# Refining a minibinder against HslJ

The target was the heat shock protein HslJ from *Mesorhizobium*. Its binding site spanned several strands, loops and parts of helices.

Target sequence: MLAATKRMEIDMSRTAWMLAGLLFVVPAAAVADEPESPAMTSSAATSSFDWAGNWTRMELAGKDGALQPLPAAAKLTLEVDKDLRVSLSVGCNRIGTQIMPGEGSAVTFAPGMATRMACPGEIGDAEQTLTDAIDKVAGYEMRGDDVVFVDAAGKPLMLIGR

Starting minibinder, 85 residues: DYNRVYVDDDGRQRGRFRYDGRDYDIDADGEFVPFRLDGNDYYFFEFELDDGDYEFALLVRPINDDYTVYEIVEVWEPLPFRRAQ

All structures and binding outcomes here were predicted by computation; none was measured in an assay.

Initially, binder Trp76 lay against target residues 94–96 and 113–115, and the following binder loop formed backbone hydrogen bonds with target Gly112 and Ala114. Each variant was made from, and compared with, the best design so far, called the parent. Mutations always refer to the binder.

## 1. E48Y/E77D/A84I

E48Y/E77D/A84I was expected to hurt binding greatly. Binder Glu77 had formed a salt bridge with target Arg116, which the shorter aspartate might struggle to reach. However, the variant could not be placed reliably, and the other mutations may have contributed.

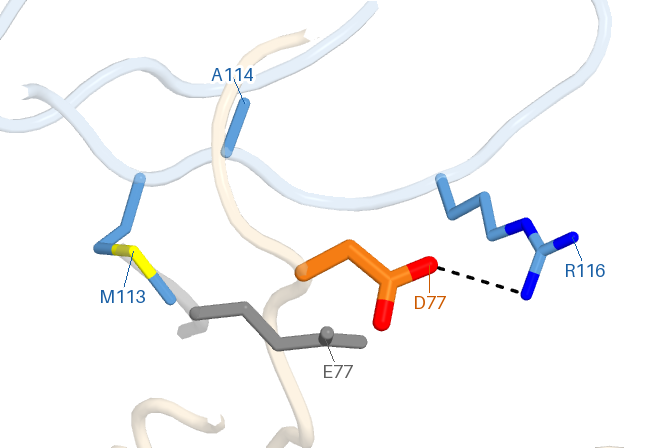
E77D near target Met113, Ala114 and Arg116, with the old side chain gray, the new one orange and target residues blue. The close-ups each come from a single predicted structure, whose polar contacts are dashed; the description keeps to bonds found in a majority of the models.

## 2. L37D/F44A/I72V

L37D/F44A/I72V was expected to hurt. Binder Leu37 had rested against target Arg94, and binder Phe44 against target Met113, while binder Ile72 had no lasting contact. Loss of nonpolar surface may explain why no dependable complex emerged.

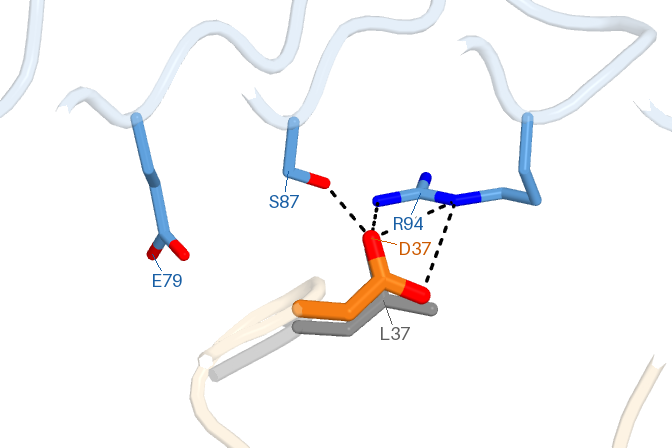
L37D beside target Glu79, Ser87 and Arg94.

## 3. E77F/L79A

E77F/L79A was expected to help, and this variant became the parent. Binder Phe77 packed against target Arg116 in place of the salt bridge, plausibly because aromatic rings pair well with arginine's flat, charged group. Binder Ala79 kept target Gly112 and Met113 but lost Ala114 and Thr131. The backbone hydrogen bonds at both positions survived.

The binder also shifted, bringing its Pro34, Phe35 and Pro80 to target Arg85, Gly96 and Thr131, respectively, while some other contacts lapsed. Neither mutation could be credited alone.

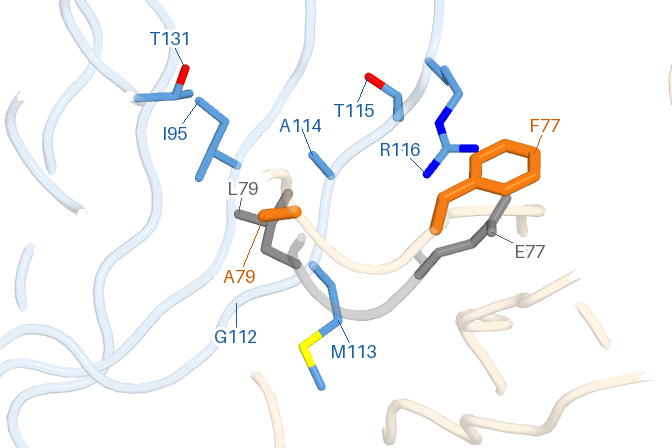
E77F/L79A with target Ile95, Gly112 through Arg116, and Thr131.

## 4. E46Q/R83L/A84H

Together, E46Q/R83L/A84H were expected to hurt severely, leaving no credible binding arrangement. Neutral glutamine could not preserve the salt bridge from binder Glu46 to target Arg14. That was one possible cause, since binder Arg83 and Ala84 had no persistent contacts to lose.

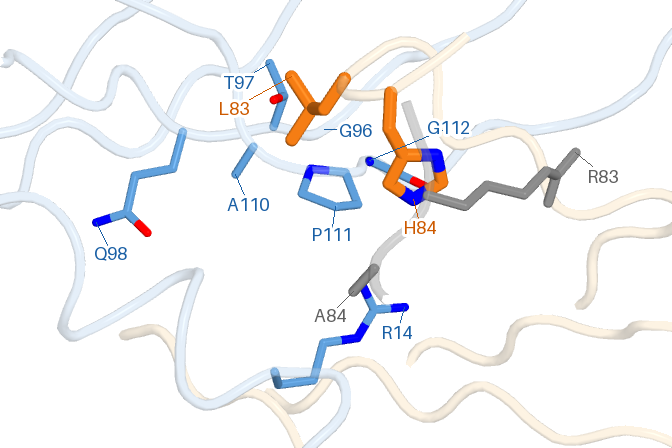
R83L/A84H overlaid on the parent's pose, near target Arg14, Thr97 and Pro111.

## 5. D9L/F44H

D9L/F44H was expected to hurt badly, and the binder's placement became uncertain. Binder Asp9 had made no steady contact, whereas Phe44 had touched target Met113. The more polar histidine may have suited methionine poorly, although its effect was not isolated.

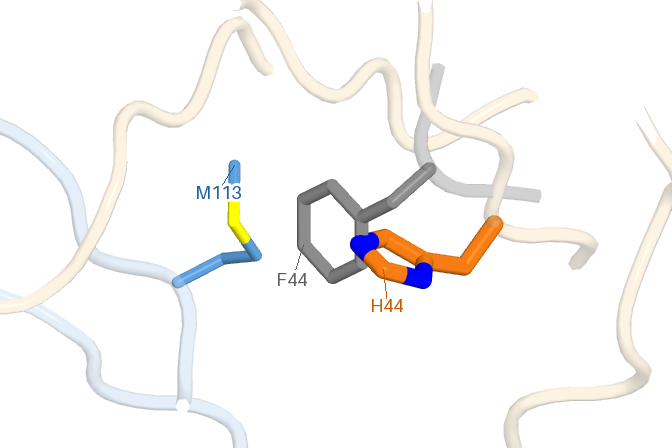
F44H next to target Met113.

## 6. P78F

P78F alone was expected to hurt greatly. Binder Pro78 had hydrogen-bonded through its backbone to target Arg116. Proline restricts backbone rotation, so phenylalanine may have loosened or crowded the loop, but there was no trustworthy structure to distinguish these possibilities.

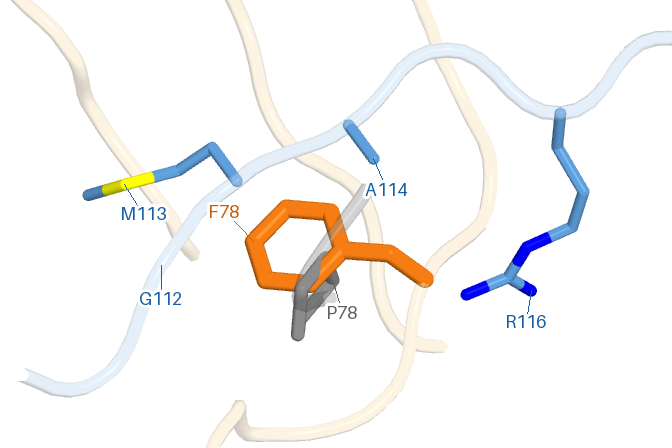
P78F overlaid on the parent's pose, near target Gly112, Met113, Ala114 and Arg116.

## 7. W76F

W76F was expected to hurt sharply, and it gave no reliable complex. Binder Trp76 had spanned target Arg94, Ile95, Met113, Ala114 and Thr115. Phenylalanine, though still aromatic, was probably too small to bridge these stretches of the target.

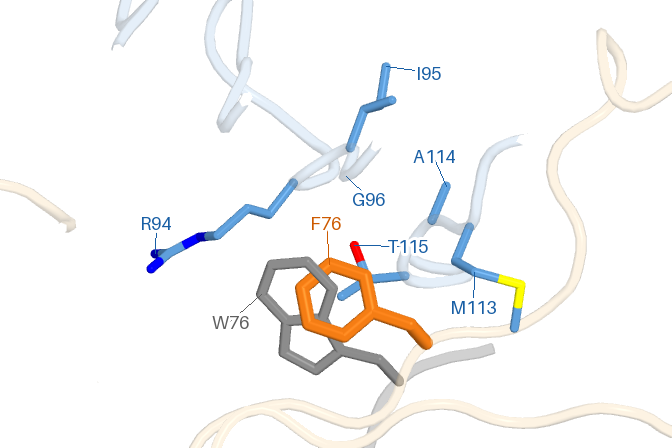
W76F amid target Arg94 through Gly96 and Met113 through Thr115.

## 8. F81N/Q85G

F81N/Q85G was expected to hurt a great deal. Binder Phe81 had covered target Ile95, Thr97, Gly112, Thr131, Ile134 and Asp135, while binder Gln85 only grazed target Ser13. Polar asparagine may have fitted this partly nonpolar patch poorly, but with paired mutations and no dependable structure, the cause remained open.

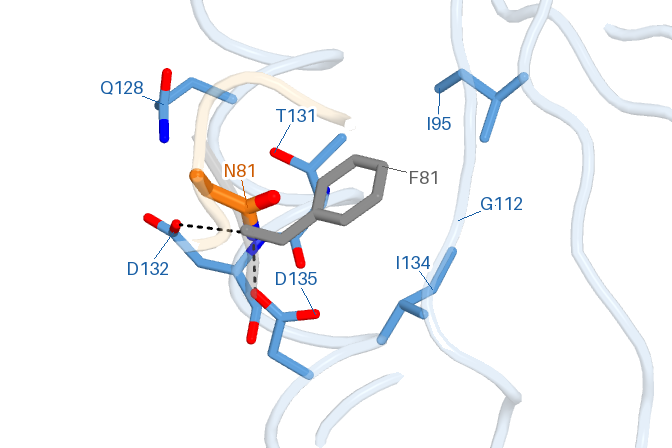
F81N near target Ile95, Gly112, Thr131, Ile134 and Asp135.

## 9. A57G

A57G was expected to make little difference and was not kept. Removing the binder's methyl group left only a glancing contact with target Met113. The binder shifted, losing contacts from its Pro34 and Phe35, while its Glu74 and Pro78 met target Arg94 and Met113, respectively. These changes may have offset each other.

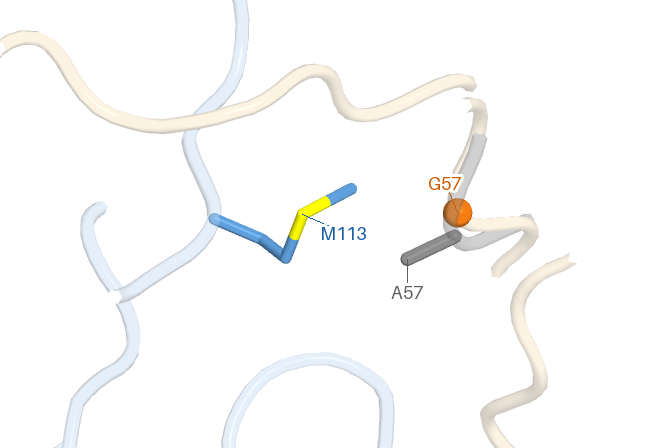
A57G beside target Met113, with the parent overlaid on the new pose.

## 10. Y70W/E74R

Y70W/E74R was expected to hurt severely, and no convincing pose emerged. Binder Tyr70 had lacked a steady contact and Glu74 had only brushed target Thr115, so lost contacts explained little. Repulsion between the new arginine and nearby target Arg94 was a possibility.

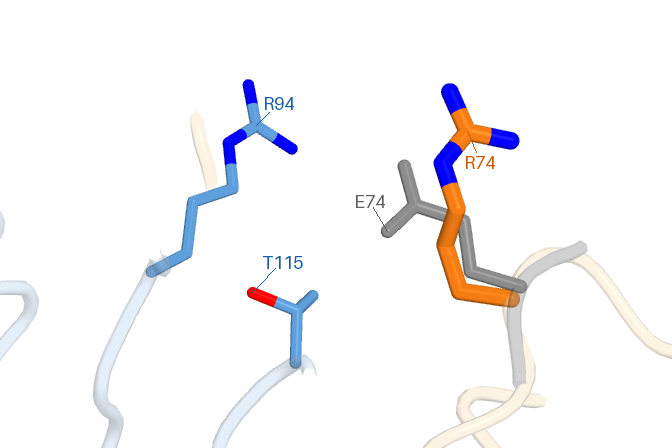
E74R overlaid on the parent's pose, near target Arg94 and Thr115.

## 11. L37W

With L37W, binding was expected to stay about the same, so the parent was retained. Binder Trp37 kept the packing against target Arg94 and added Ser87, which also gained a backbone hydrogen bond from binder Arg36. In the shifted pose, however, binder Phe35 left target Ser87, and binder Asp38 lost its salt bridge to target Arg94. The larger ring apparently just traded contacts.

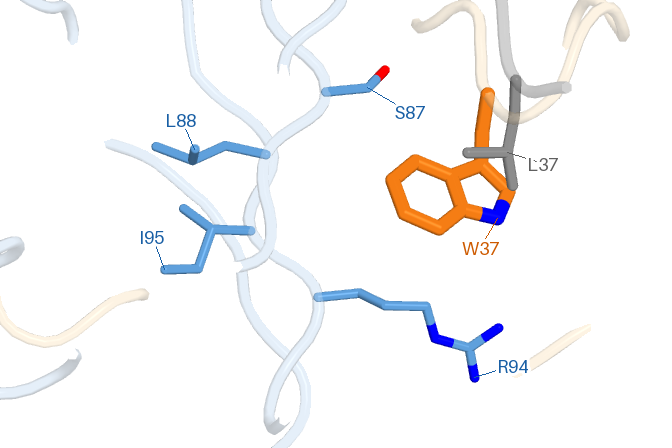
L37W with target Ser87, Leu88, Arg94 and Ile95.

## 12. R82I

R82I was expected to hurt greatly, leaving the binding geometry unresolved. Binder Arg82 had made a backbone hydrogen bond to target Asp135. Isoleucine could in principle do likewise, so its branched shape, or the loss of positive charge near the aspartate, may have been responsible.

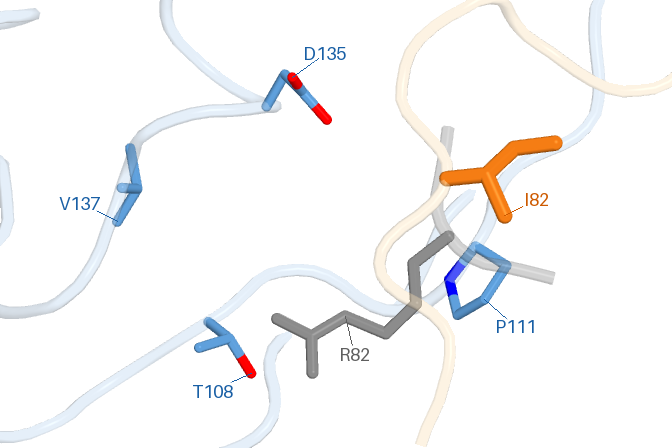
R82I near target Thr108, Pro111, Asp135 and Val137.

## 13. D8N/A79L/F81P

The combination D8N/A79L/F81P was expected to help and was carried forward. Restored binder Leu79 regained target Ala114 while keeping Gly112 and Met113. Binder position 8 had no steady contact before or after, Pro81 retained none of phenylalanine's packing, and Pro80 left target Thr131 as the pose shifted.

A ring at binder position 81 therefore did not need to be aromatic in this setting. Leucine's reach or proline's rigidity might have compensated, but the contacts alone did not explain the gain.

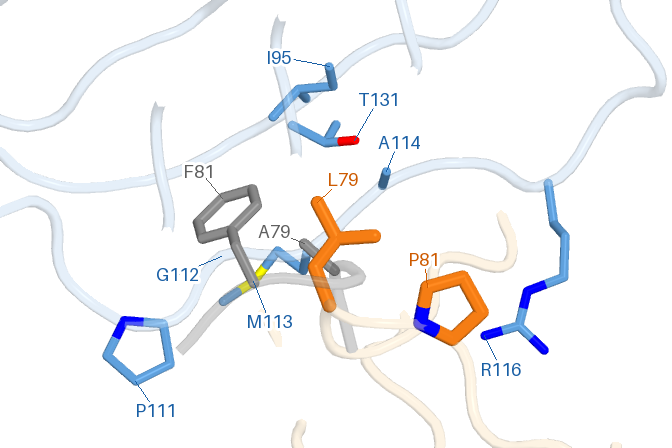
A79L/F81P near target Ile95, Gly112, Met113, Ala114 and Thr131.

## 14. F77E/L79P

F77E/L79P was expected to hurt badly, and the variant had no well-defined placement. It removed the binder's ring from target Arg116. Proline also lacks an amide hydrogen, so it may have disrupted the backbone pairing of binder position 79 with target Gly112. Because the starting binder had accommodated Glu77, proline was the likelier cause.

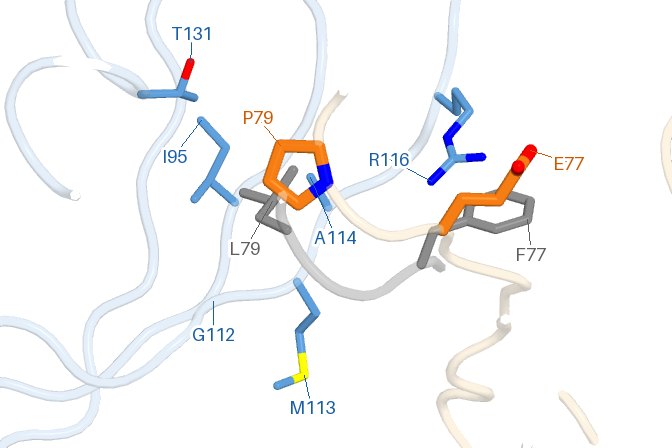
F77E/L79P overlaid on the parent's pose, near target Gly112, Met113, Ala114 and Arg116.

## 15. V33I

V33I was expected to help, giving a new parent. Binder Val33 had made no lasting contact, whereas isoleucine lightly touched target Met113 in an adjusted pose. Its extra carbon may have improved the nonpolar fit, although so faint a contact was an incomplete explanation.

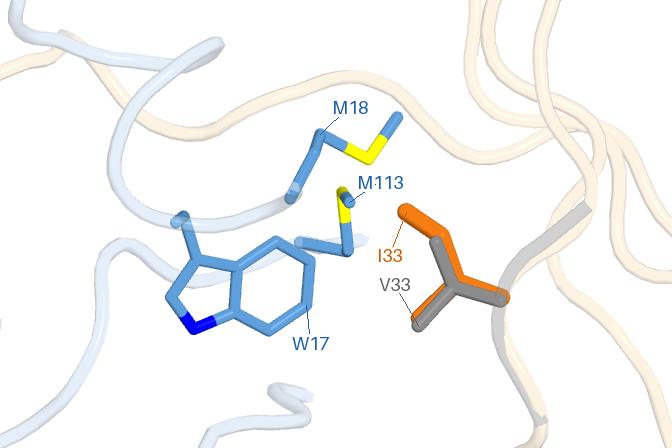
V33I near target Trp17, Met18 and Met113, with the parent overlaid on the new pose.

## 16. F77W

F77W was expected to hurt. Binder Trp77 kept the backbone hydrogen bond to target Ala114 and the packing against Arg116, and even added target Thr115. These contacts did not explain the decline; the bulkier ring may have moved the binder into a less favorable position.

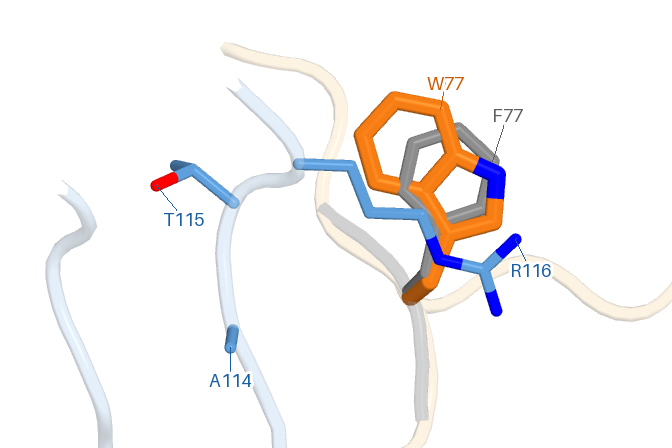
F77W near target Ala114, Thr115 and Arg116, with the parent overlaid on the new pose.

## 17. L79R

L79R was expected to help and was adopted. Binder Arg79 preserved leucine's packing and its backbone hydrogen bond to target Gly112. As the pose shifted, it added packing against target Thr131, a hydrogen bond to the backbone of target Pro111 and a salt bridge with target Asp135. Arginine's hydrocarbon stem probably stood in for leucine while its charged tip reached polar partners.

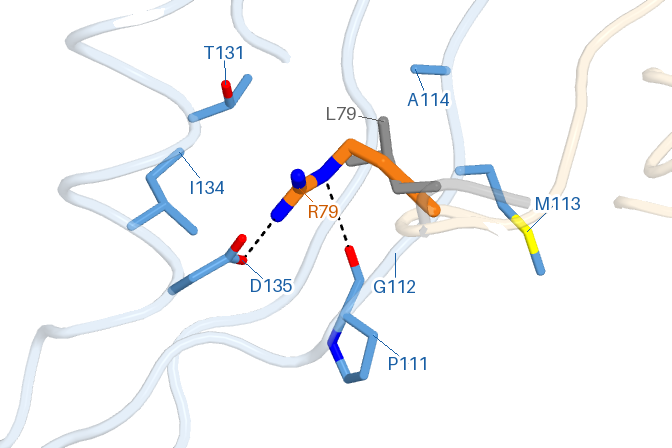
L79R near target Pro111, Gly112, Thr131 and Asp135, with the parent overlaid on the new pose.

## 18. Q13Y/F44L/D66Y

Taken together, Q13Y/F44L/D66Y were expected to hurt. Binder Leu44 still met target Met113, binder position 13 remained without steady contact, and binder Tyr66 lost aspartate's faint contacts with target Ala3, Ala4 and Arg7. Binder Phe35 moved from target Arg85 to Val86 and Ser87, and binder Arg36 gained a salt bridge with target Glu79. No single mutation clearly accounted for the decline.

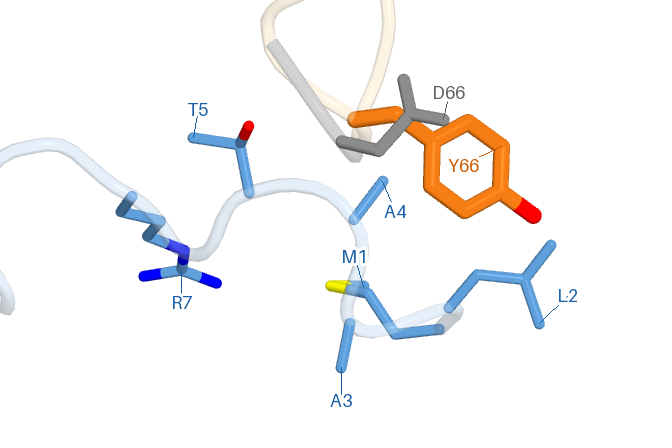
D66Y near target Ala3, Ala4 and Arg7.

## The final design

The best design was variant 17, which differed from the start by D8N/V33I/E77F/L79R/F81P. Together these mutations were expected to help greatly, and the interface was predicted with confidence.

Final sequence: DYNRVYVNDDGRQRGRFRYDGRDYDIDADGEFIPFRLDGNDYYFFEFELDDGDYEFALLVRPINDDYTVYEIVEVWFPRPPRRAQ

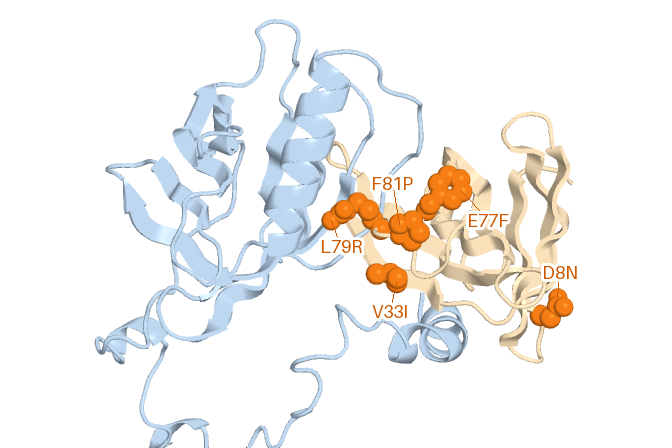
The final complex, with the target pale blue, the binder pale orange and side chains that differ from the start as orange spheres.

## What HslJ wants from a binder

The predictions favored tryptophan at binder position 76, bridging target Arg94–Ile95 and Met113–Thr115, followed by a loop hydrogen-bonded through its backbone to target Gly112, Ala114 and Arg116. In that binder loop, they favored phenylalanine at 77 against target Arg116, proline at 78, and arginine at 79 reaching target Asp135.

Around this core, the favored design placed nonpolar binder Phe44 and Ala57 against target Met113, and binder Ile33 and Phe35 against target Trp17. Binder Leu37 and Asp38 offered packing and negative charge to target Arg94, while binder Glu31 paired with target Arg14.

The predictions argued against shrinking the ring at binder position 76, enlarging it at 77, or introducing phenylalanine at 78 or isoleucine at 82. Replacing binder Phe44, or introducing Asp37, Gln46, Arg74, Pro79 or Asn81, also looked unfavorable, although each was tested only alongside other mutations.